Antibody Variants Against a Bacterial ABM Domain Protein

The binder covers a mostly helical surface on a bacterial ABM domain-containing protein. This patch offers alanine, isoleucine and proline side chains for packing, an asparagine and a glutamine for hydrogen bonding, and several negatively charged glutamates. The binder is an antibody Fv, made of a heavy and a light variable domain.

Target sequence: MNEFKTENKPFVLIARIHVKPGNVDQYLEIAAKVDAEVENSEPGMLFHNFDADPSDPLSFTWTEVYKNDAALIAHINNPPVQGYVEQHAELGDGFEIEIYGELGEEAIEAVKALGVPFKHFVTTDVGYVRQSITG

Starting design: VH: EVQLVQSGAEVKKPGSSVKVSCKASGYSFRIYMISWVRQAPGQGLEWMGEILPILGVTYYAQKFQGRVTITADESTSTAYMELSSLRSEDTAVYYCARAEIFSFLLAYWGQGTLVTVSS VL: NFMLTQPHSVSESPGKTVTISCTRSSGSIETNSVQWYQQRPGSAPTTVIYRYTNRASGVPDRFSGSIDSSSNSASLTISGLKTEDEADYYCQSADGDRGVIVFGGGTKLTVL

A model of the two together, with the target as the first chain:
């Protein structure tokens, strides 16, 4: 049966972060820490960036490219990431997720279990992934 | 409905090993962490370790490092905890528990397995 | 790693209020969240409070959680005590960086 399914393909996740007034410097510290931990422990995270919104100094985004569903499952169960989420609960007041691309049912279940606003942008079949990204 | 059903009670001799099973149902087994926690008679809860089945990644409490092996079989949705070189102080009820995602909360627990180590 | 210290036992009369403390020995109590579990004799633990203050589904609002950073502790408070609240209570936290879960020693609550 697995050879009949579309293989998991790289997909993009955007996490939209809102930080409480006065907490930006401290938030950047926890973001830098978790970013380093993800780089060192998650080979399936192909791109992991924390960027500022030019029109709102309290709004930021994580832009993430996952190799496949297993990479997402690894990320959301990674203890340093869980620790970051606990710190976000104190320092931040917004955490929303958008995913662009194909997800299997188990990955969708996992994202829904996060308990944050979630929107999945379903593929239109317009798009590609270059071989150099899939490795 | 999430359920964790464990293997039955065991009586073991000192120096032997025990392998307790935990069969999961009602959810996608391979995407949630499974922890093992034990409780000696009249004592508190003691975390032993955990596994993420899809990757086989394990974390162990320092006290049990080298004596405990936690494994998972995705095809049967079953986690296992094997404890070697048993001593009388290993007599306890052994629980499996499923963690929530993005959390260290152990939300769902098996019924427990009594392991008795007697000479 | 760190230890979580709880009183061995607490007791109080029906209708009264009891507070069970959970003190972290090293590192800040704010670094990783605290969960509270209830365990009745012969049964597996069940969740009462998660992430310091959130009640699990079906838990009465007379159960509440709190944190005191100055004493490096979390607390479980049960008001309007009922005989059915008689159980063992465990706090739990983690060392998130190492993926290690730690339980407190447990507190036996007696309702007289």
């Amino acid at each position: 049966m697995n050879e009949f399914k579309t293989e998991n393909k790289p997909f993009v996740l955007i996490a939209r972060i809102h930080v409480k007034p006065g907490n930006v410097d401290q938030y950047l510290e926890i973001a830098a820490k978790v970013d380093a931990e993800v780089e060192n422990s998650e080979p399936g995270m192909l791109f992991h960036n924390f960027d500022a919104d030019p029109s709102d100094p309290l709004s930021f985004t994580w832009t993430e490219v996952y190799k496949n569903d297993a990479a997402l499952i690894a990320h959301i169960n990674n203890p340093p990431v869980q620790g970051y989420v606990e710190q976000h609960a104190e320092l931040g007041d917004g955490f929303e997720i958008e995913i662009y691309g194909e997800l299997g049912e188990e990955a969708i279940e996992a994202v829904k279990a996060l308990g944050v606003p979630f929107k999945h942008f379903v593929t239109t079949d317009v798009g590609y992934v270059r071989q150099s990204i899939t490795g | 409905e999430v359920q964790l059903v464990q293997s039955g009670a065991e009586v073991k001799k000192p120096g032997s090993s025990v392998k307790v099973s935990c069969k999961a149902s009602g959810y996608s087994f391979r995407i949630y962490m499974i922890s093992w926690v034990r409780q000696a008679p009249g004592q508190g809860l003691e975390w032993m370790g955990e596994i993420l089945p899809i990757l086989g990644v394990t974390y162990y409490a320092q006290k049990f490092q080298g004596r405990v092996t936690i494994t998972a079989d995705e095809s049967t949705s079953t986690a296992y905890m094997e404890l070697s070189s048993l001593r009388s102080e290993d007599t306890a009820v052994y629980y499996c528990a499923r963690a929530e995602i993005f959390s260290f909360l152990l939300a769902y627990w098996g019924q427990g397995t009594l392991v008795t180590v007697s000479s | 790693n760190f230890m979580l210290t709880q009183p061995h036992s607490v007791s109080e009369s029906p209708g009264k209020t009891v507070t069970i403390s959970c003190t972290r020995s090293s590192g800040s109590i704010e670094t990783n969240s605290v969960q509270w579990y209830q365990q009745r004799p012969g049964s597996a633990p069940t969740t009462v409070i998660y992430r310091y203050t959130n009640r699990a589904s079906g838990v009465p609002d007379r159960f509440s959680g709190s944190i005191d950073s100055s004493s490096n502790s979390a607390s479980l408070t049960i008001s309007g005590l009922k005989t059915e609240d008689e159980a063992d209570y465990y706090c739990q936290s983690a060392d998130g960086d190492r993926g290690v879960i730690v339980f407190g020693g447990g507190t036996k609550l007696t309702v007289l």

All structures and effects on binding described here are inferred by computation, not measured. Numbering is sequential along each chain. Antibody residues are marked heavy or light, and all others belong to the target. Each variant is built on the running best, initially the starting design, and compared with it.

1. Problem: What does heavy Y32H, in CDR-H1, do to the design? Solution: The variant is expected to be a weaker binder and is set aside. The tyrosine lightly touches target E109 and A113, whereas the histidine only grazes N77. The longer ring may suit this spot better, though such faint contacts explain little.

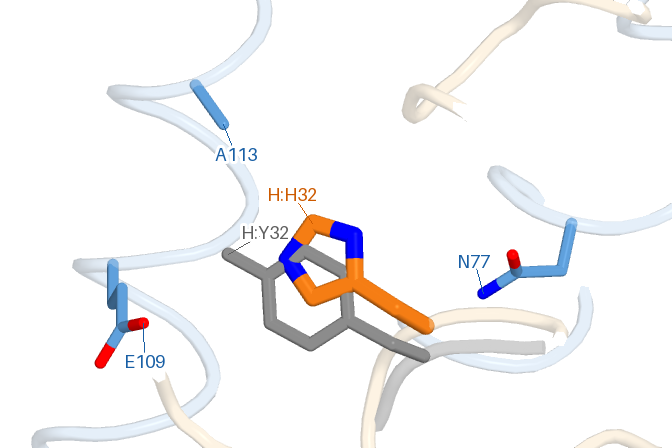
Heavy Y32H near target N77, E109 and A113, with the old side chain in gray, the new one in orange and target residues in blue. The close-ups each come from a single predicted structure, whose polar contacts are dashed; the discussion ignores those that don't recur across predictions.

2. Problem: How do heavy S28R, heavy F102K and light G96V fare together? Solution: The score is about level, so the starting design stays. In CDR-H1, arginine replaces serine's hydrogen bond to target E109 with salt bridges to E105 and E109. In CDR-H3, lysine gives up phenylalanine's packing against I76, V85 and F95, but still lies against L114 and hydrogen-bonds to its backbone. The valine in CDR-L3 rests on G83. Gains and losses may cancel, but their shares cannot be separated.

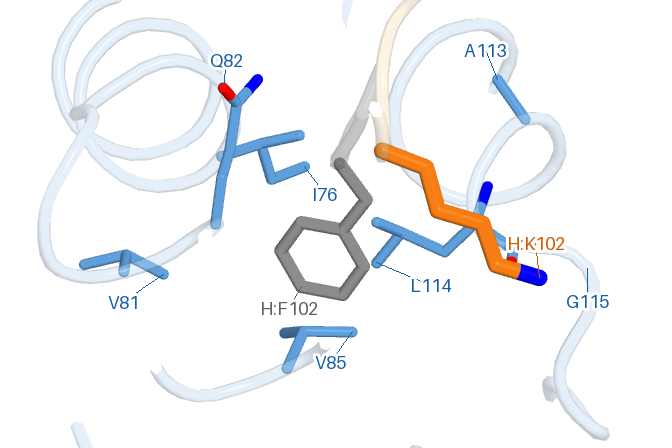
Heavy F102K among target residues including I76, V85 and L114.

3. Problem: What follows from heavy Y32E? Solution: A far weaker binder is expected, and the substitution is dropped. Like histidine, glutamate trades tyrosine's light touch on target E109 and A113 for a marginal contact with N77. It also brings negative charge toward an acidic helix, which may explain the larger penalty.

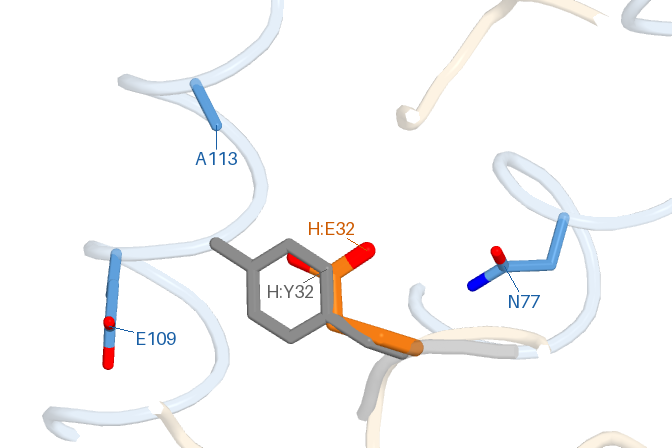
Heavy Y32E beside target N77, E109 and A113.

4. Problem: Heavy F104Y adds a hydroxyl to a CDR-H3 ring. What is the effect? Solution: The variant is inferior by the score and is not kept. Phenylalanine lies against target P79, Q82 and E86. Tyrosine keeps the packing with Q82 and hydrogen-bonds to the P79 backbone, while light N32 loses its hydrogen bond to E86. Accommodating the hydroxyl may force the ring into a less favorable position.

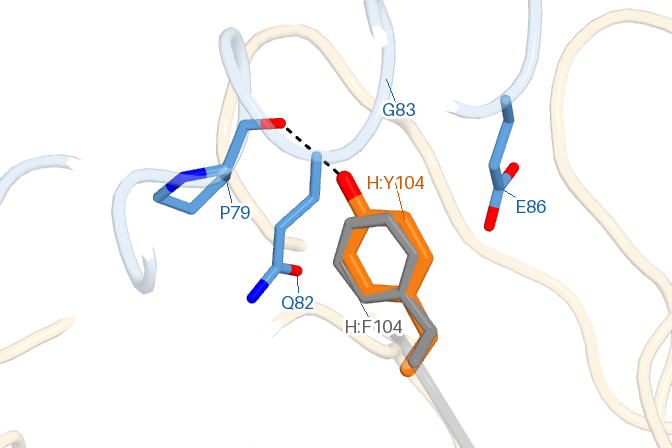
Heavy F104Y with target P79, Q82, G83 and E86.

5. Problem: How does the design respond to heavy L52N, heavy L55M and heavy Y59H, all in CDR-H2? Solution: It is expected to be a weaker binder, so none carries forward. Heavy L52 sits against target I73 and N77, whereas asparagine just brushes N77. Methionine preserves the contact with A74, and histidine that with P79. The lost leucine packing is a plausible cause, although it is not tested alone.

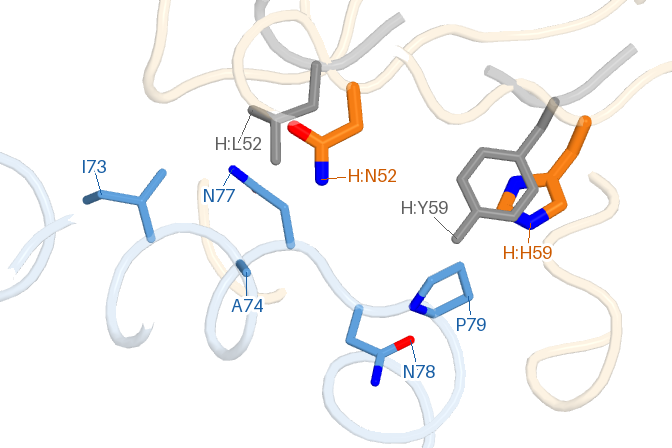
Heavy L52N and heavy Y59H near target I73, N77 and P79.

6. Problem: What happens with heavy F104N? Solution: Predicted binding is about unchanged, and the running best stands. Asparagine retains only slight contact with target Q82 and E86 in place of the ring's packing, and light N32 again loses its bond to E86. The contacts do not explain this tolerance. It does suggest that losing that bond is not enough to account for the tyrosine result.

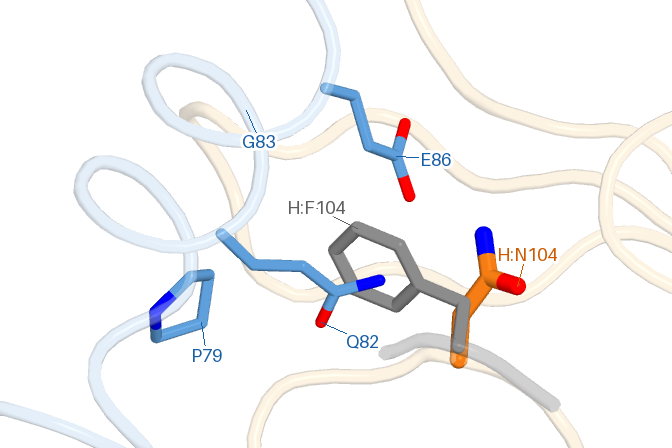
Heavy F104N with target P79, Q82, G83 and E86.

7. Problem: Where do heavy Y59N, heavy E100R and heavy S103T leave the design? Solution: They leave it inferior by the score and are discarded. Asparagine loses tyrosine's packing against target P79. In CDR-H3, arginine finds no lasting partner where glutamate grazed Q82, and threonine lacks the backbone hydrogen bond that serine made to Q82. Any of these losses could contribute.

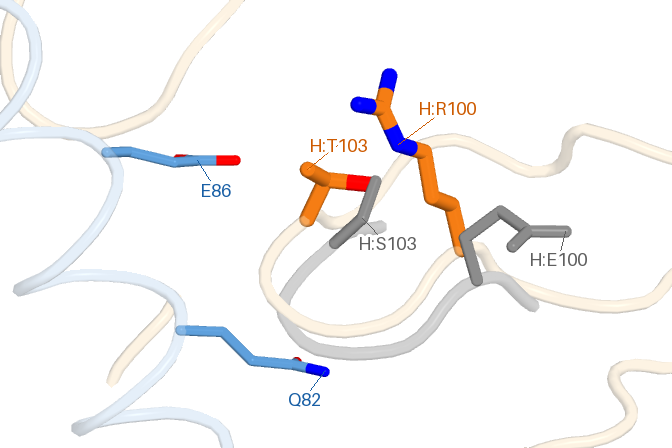
Heavy S103T and heavy E100R near target Q82 and E86.

8. Problem: What does light G96S do in CDR-L3? Solution: This variant is expected to be a stronger binder and becomes the running best. Glycine skims target P79 and P80, and serine adds only a faint contact with G83. That hardly explains the gain, though serine may steady the loop because its backbone is less flexible than glycine's.

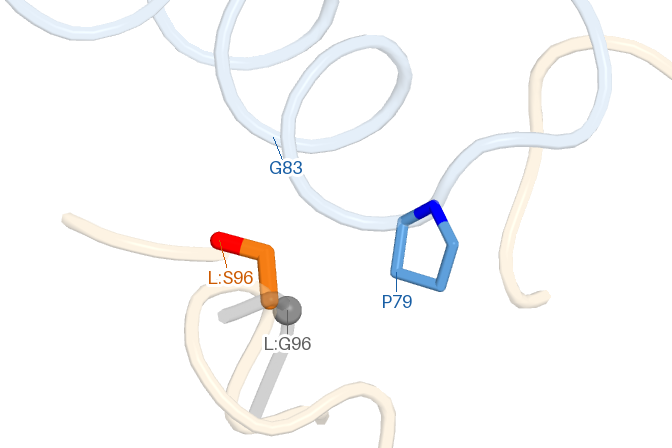
Light G96S beside target P79 and G83.

9. Problem: How does light Y52T, in CDR-L2, compare? Solution: It is roughly equal by the score and is not adopted. Tyrosine only just reaches target E90, and threonine makes no consistent contact. This peripheral position seems to have little to lose.

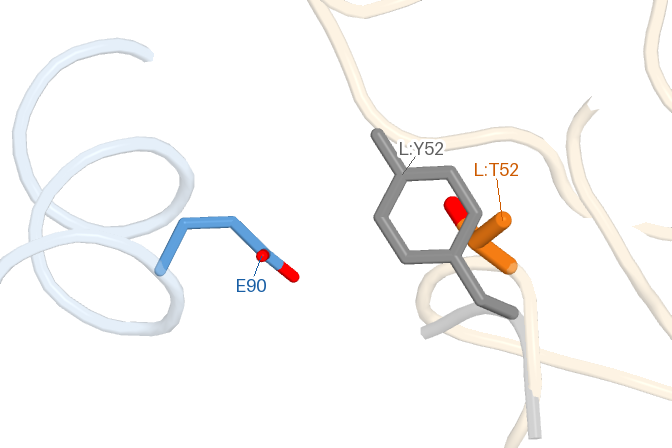
Light Y52T near target E90.

10. Problem: Heavy F102G removes a side chain from CDR-H3. What results? Solution: Superior by the score, this variant becomes the running best. The ring's packing against target I76, V85, F95 and L114 disappears, as does that of heavy I101 against I76. In exchange, the glycine backbone hydrogen-bonds to N77, and heavy Y32 gains a hydrogen bond to E109. Removing bulk may let the loops settle where these polar groups can pair.

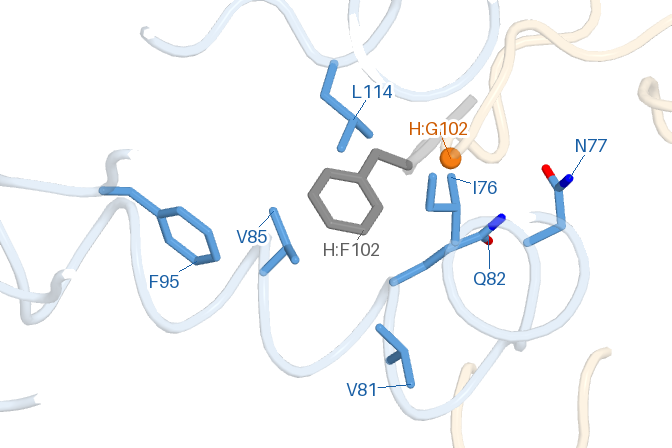
Heavy F102G among target residues including I76, N77, V85, F95 and L114.

11. Problem: What is the effect of heavy M33K in CDR-H1? Solution: A similarly strong binder is expected, so methionine stays. Both side chains lie against target N77, and lysine adds hydrogen bonds to the N77 backbone and to Q82. The cost of drawing a charged group out of water may offset those bonds.

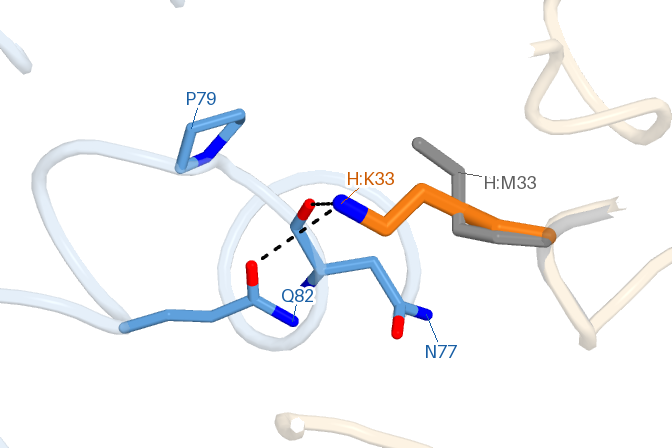
Heavy M33K with target N77, P79 and Q82.

12. Problem: How do heavy I31R, heavy L55W and heavy Y59H perform as a set? Solution: By the score the variant is far inferior, and it is dropped. In CDR-H1, arginine keeps isoleucine's contacts and adds a hydrogen bond to the backbone of target E106. Tryptophan lies against P43 and A74, whereas leucine in the running best meets A70, and histidine still covers P79. Heavy S28 switches its hydrogen bond from E109 to E106, and heavy Y32 loses its bond to E109. The larger side chains may disturb the fit, but no single substitution can be blamed.

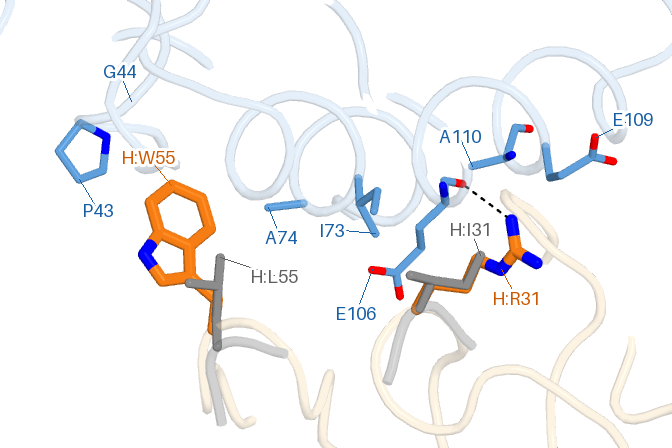
Heavy I31R and heavy L55W near target P43, I73, A74, E106 and E109.

13. Problem: What comes of combining heavy M33K, heavy L55D and light S33F? Solution: The combination is expected to be a stronger binder, and all three enter the running best. Lysine again bonds to target N77 and Q82, while aspartate trades leucine's packing against A70 for a slight touch on A74. In CDR-L1, phenylalanine loses serine's side-chain hydrogen bond to E86, keeps the backbone one, and rests against E86 and A89. The backbones of heavy G102 and heavy S103 also gain bonds to Q82. Since lysine alone changes little, the gain probably needs at least one of its companions.

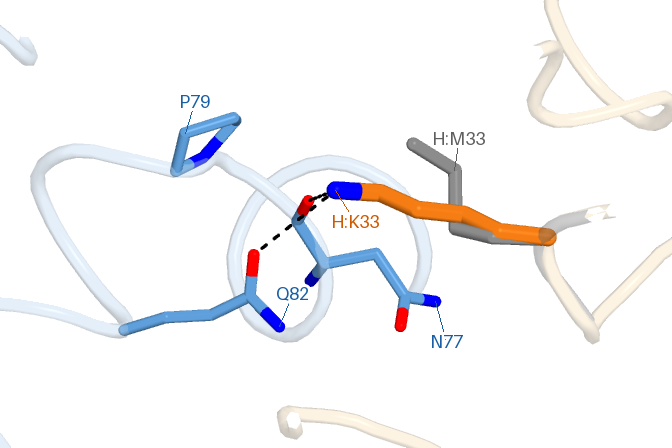
Heavy M33K beside target N77, P79 and Q82.

14. Problem: What do heavy S28G, heavy L52F and heavy Y59F do together? Solution: Expect a weaker binder, which leaves the running best in place. Glycine loses serine's packing against target E106 and its hydrogen bond to E109. Heavy F52 reaches I73 as well as N77, and heavy F59 stays on P79. Backbone hydrogen bonds vanish between heavy I31 and N77, and from heavy G102 and heavy S103 to Q82. These polar losses appear to outweigh the added packing.

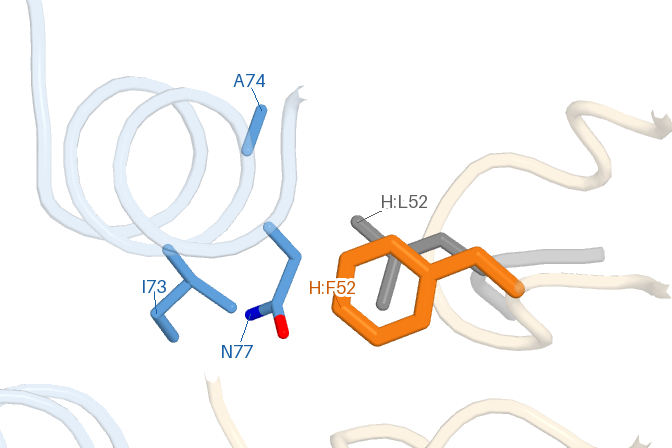
Heavy L52F with target I73, A74 and N77.

15. Problem: How does heavy I101L fare in CDR-H3? Solution: The score hardly moves, and isoleucine is retained. Both isomers cover target A110 and A113, suggesting that either shape suits this small nonpolar patch. Heavy L52 gains packing against I73 while heavy G102 loses its bonds to N77 and Q82, changes that may balance.

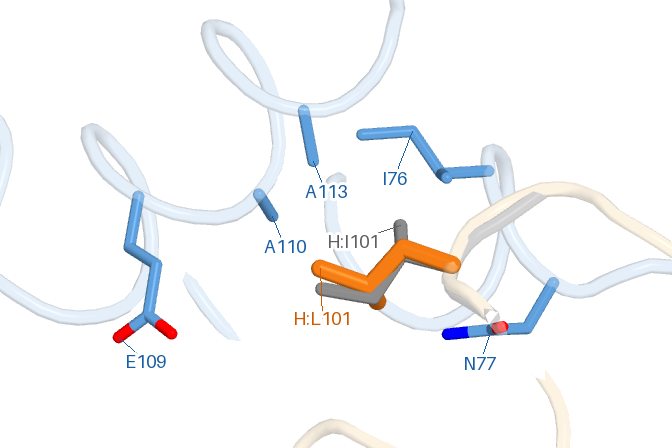
Heavy I101L near target N77, A110 and A113.

16. Problem: What is the outcome of heavy I34M, heavy D55L and light S96V? Solution: The variant is expected to be a much weaker binder and is not kept. Heavy position 34, in CDR-H1, has no stable target contact with either residue. Leucine regains packing against target A70, and valine presses on G83, which serine only skims. Around E86, light N32 and light F33 lose their hydrogen bonds and heavy F104 loses its packing. New contacts, including a salt bridge from light R51 to E86, apparently fail to compensate. The light chain may be shifting, though the responsible substitution is not isolated.

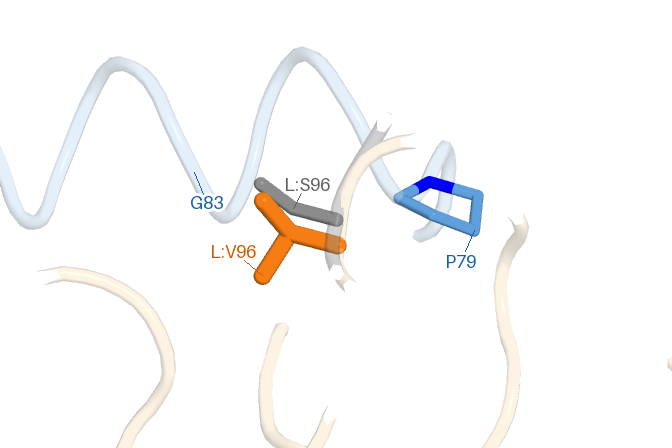
Light S96V beside target P79 and G83.

The best design overall is variant 13, which carries heavy M33K, heavy L55D, heavy F102G, light S33F and light G96S. It is expected to be a far stronger binder than the starting design, and its interface is predicted with confidence.

Final design: VH: EVQLVQSGAEVKKPGSSVKVSCKASGYSFRIYKISWVRQAPGQGLEWMGEILPIDGVTYYAQKFQGRVTITADESTSTAYMELSSLRSEDTAVYYCARAEIGSFLLAYWGQGTLVTVSS VL: NFMLTQPHSVSESPGKTVTISCTRSSGSIETNFVQWYQQRPGSAPTTVIYRYTNRASGVPDRFSGSIDSSSNSASLTISGLKTEDEADYYCQSADSDRGVIVFGGGTKLTVL

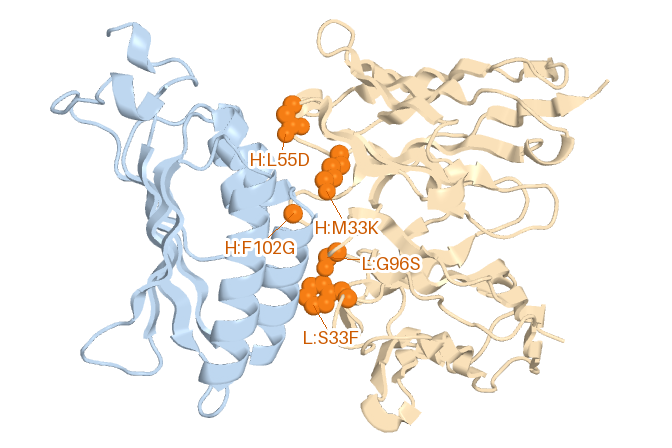
The final complex, with the target in pale blue, the binder in pale orange and side chains that differ from the start as orange spheres.

Against this target, the predictions favor hydrogen bonds to N77 and Q82, supplied by heavy K33 and the backbones of heavy I31, heavy G102 and heavy S103. Glycine at heavy 102 and serine at light 96 have the clearest support, since each helps as a single substitution. Heavy K33, heavy D55 and light F33 are favored as a group.

In the best model, acidic target residues meet hydrogen-bond donors or positive charge. Heavy S28 and heavy Y32 bond to E109, heavy R30 pairs with E7 and E106, and light N32 and the light F33 backbone bond to E86. With the charges reversed, light D97 pairs with target K33. Aliphatic side chains at heavy 31, 52, 54 and 101 cover A70, I73, N77, A110 and A113, while the ring of heavy Y59 covers P79.

The predictions tolerate leucine at heavy 101, asparagine at heavy 104 and threonine at light 52. They disfavor histidine and especially glutamate at heavy 32, tyrosine at heavy 104, and combinations that either strip packing from CDR-H2 or add bulk while losing hydrogen bonds to Q82, E86 or E109.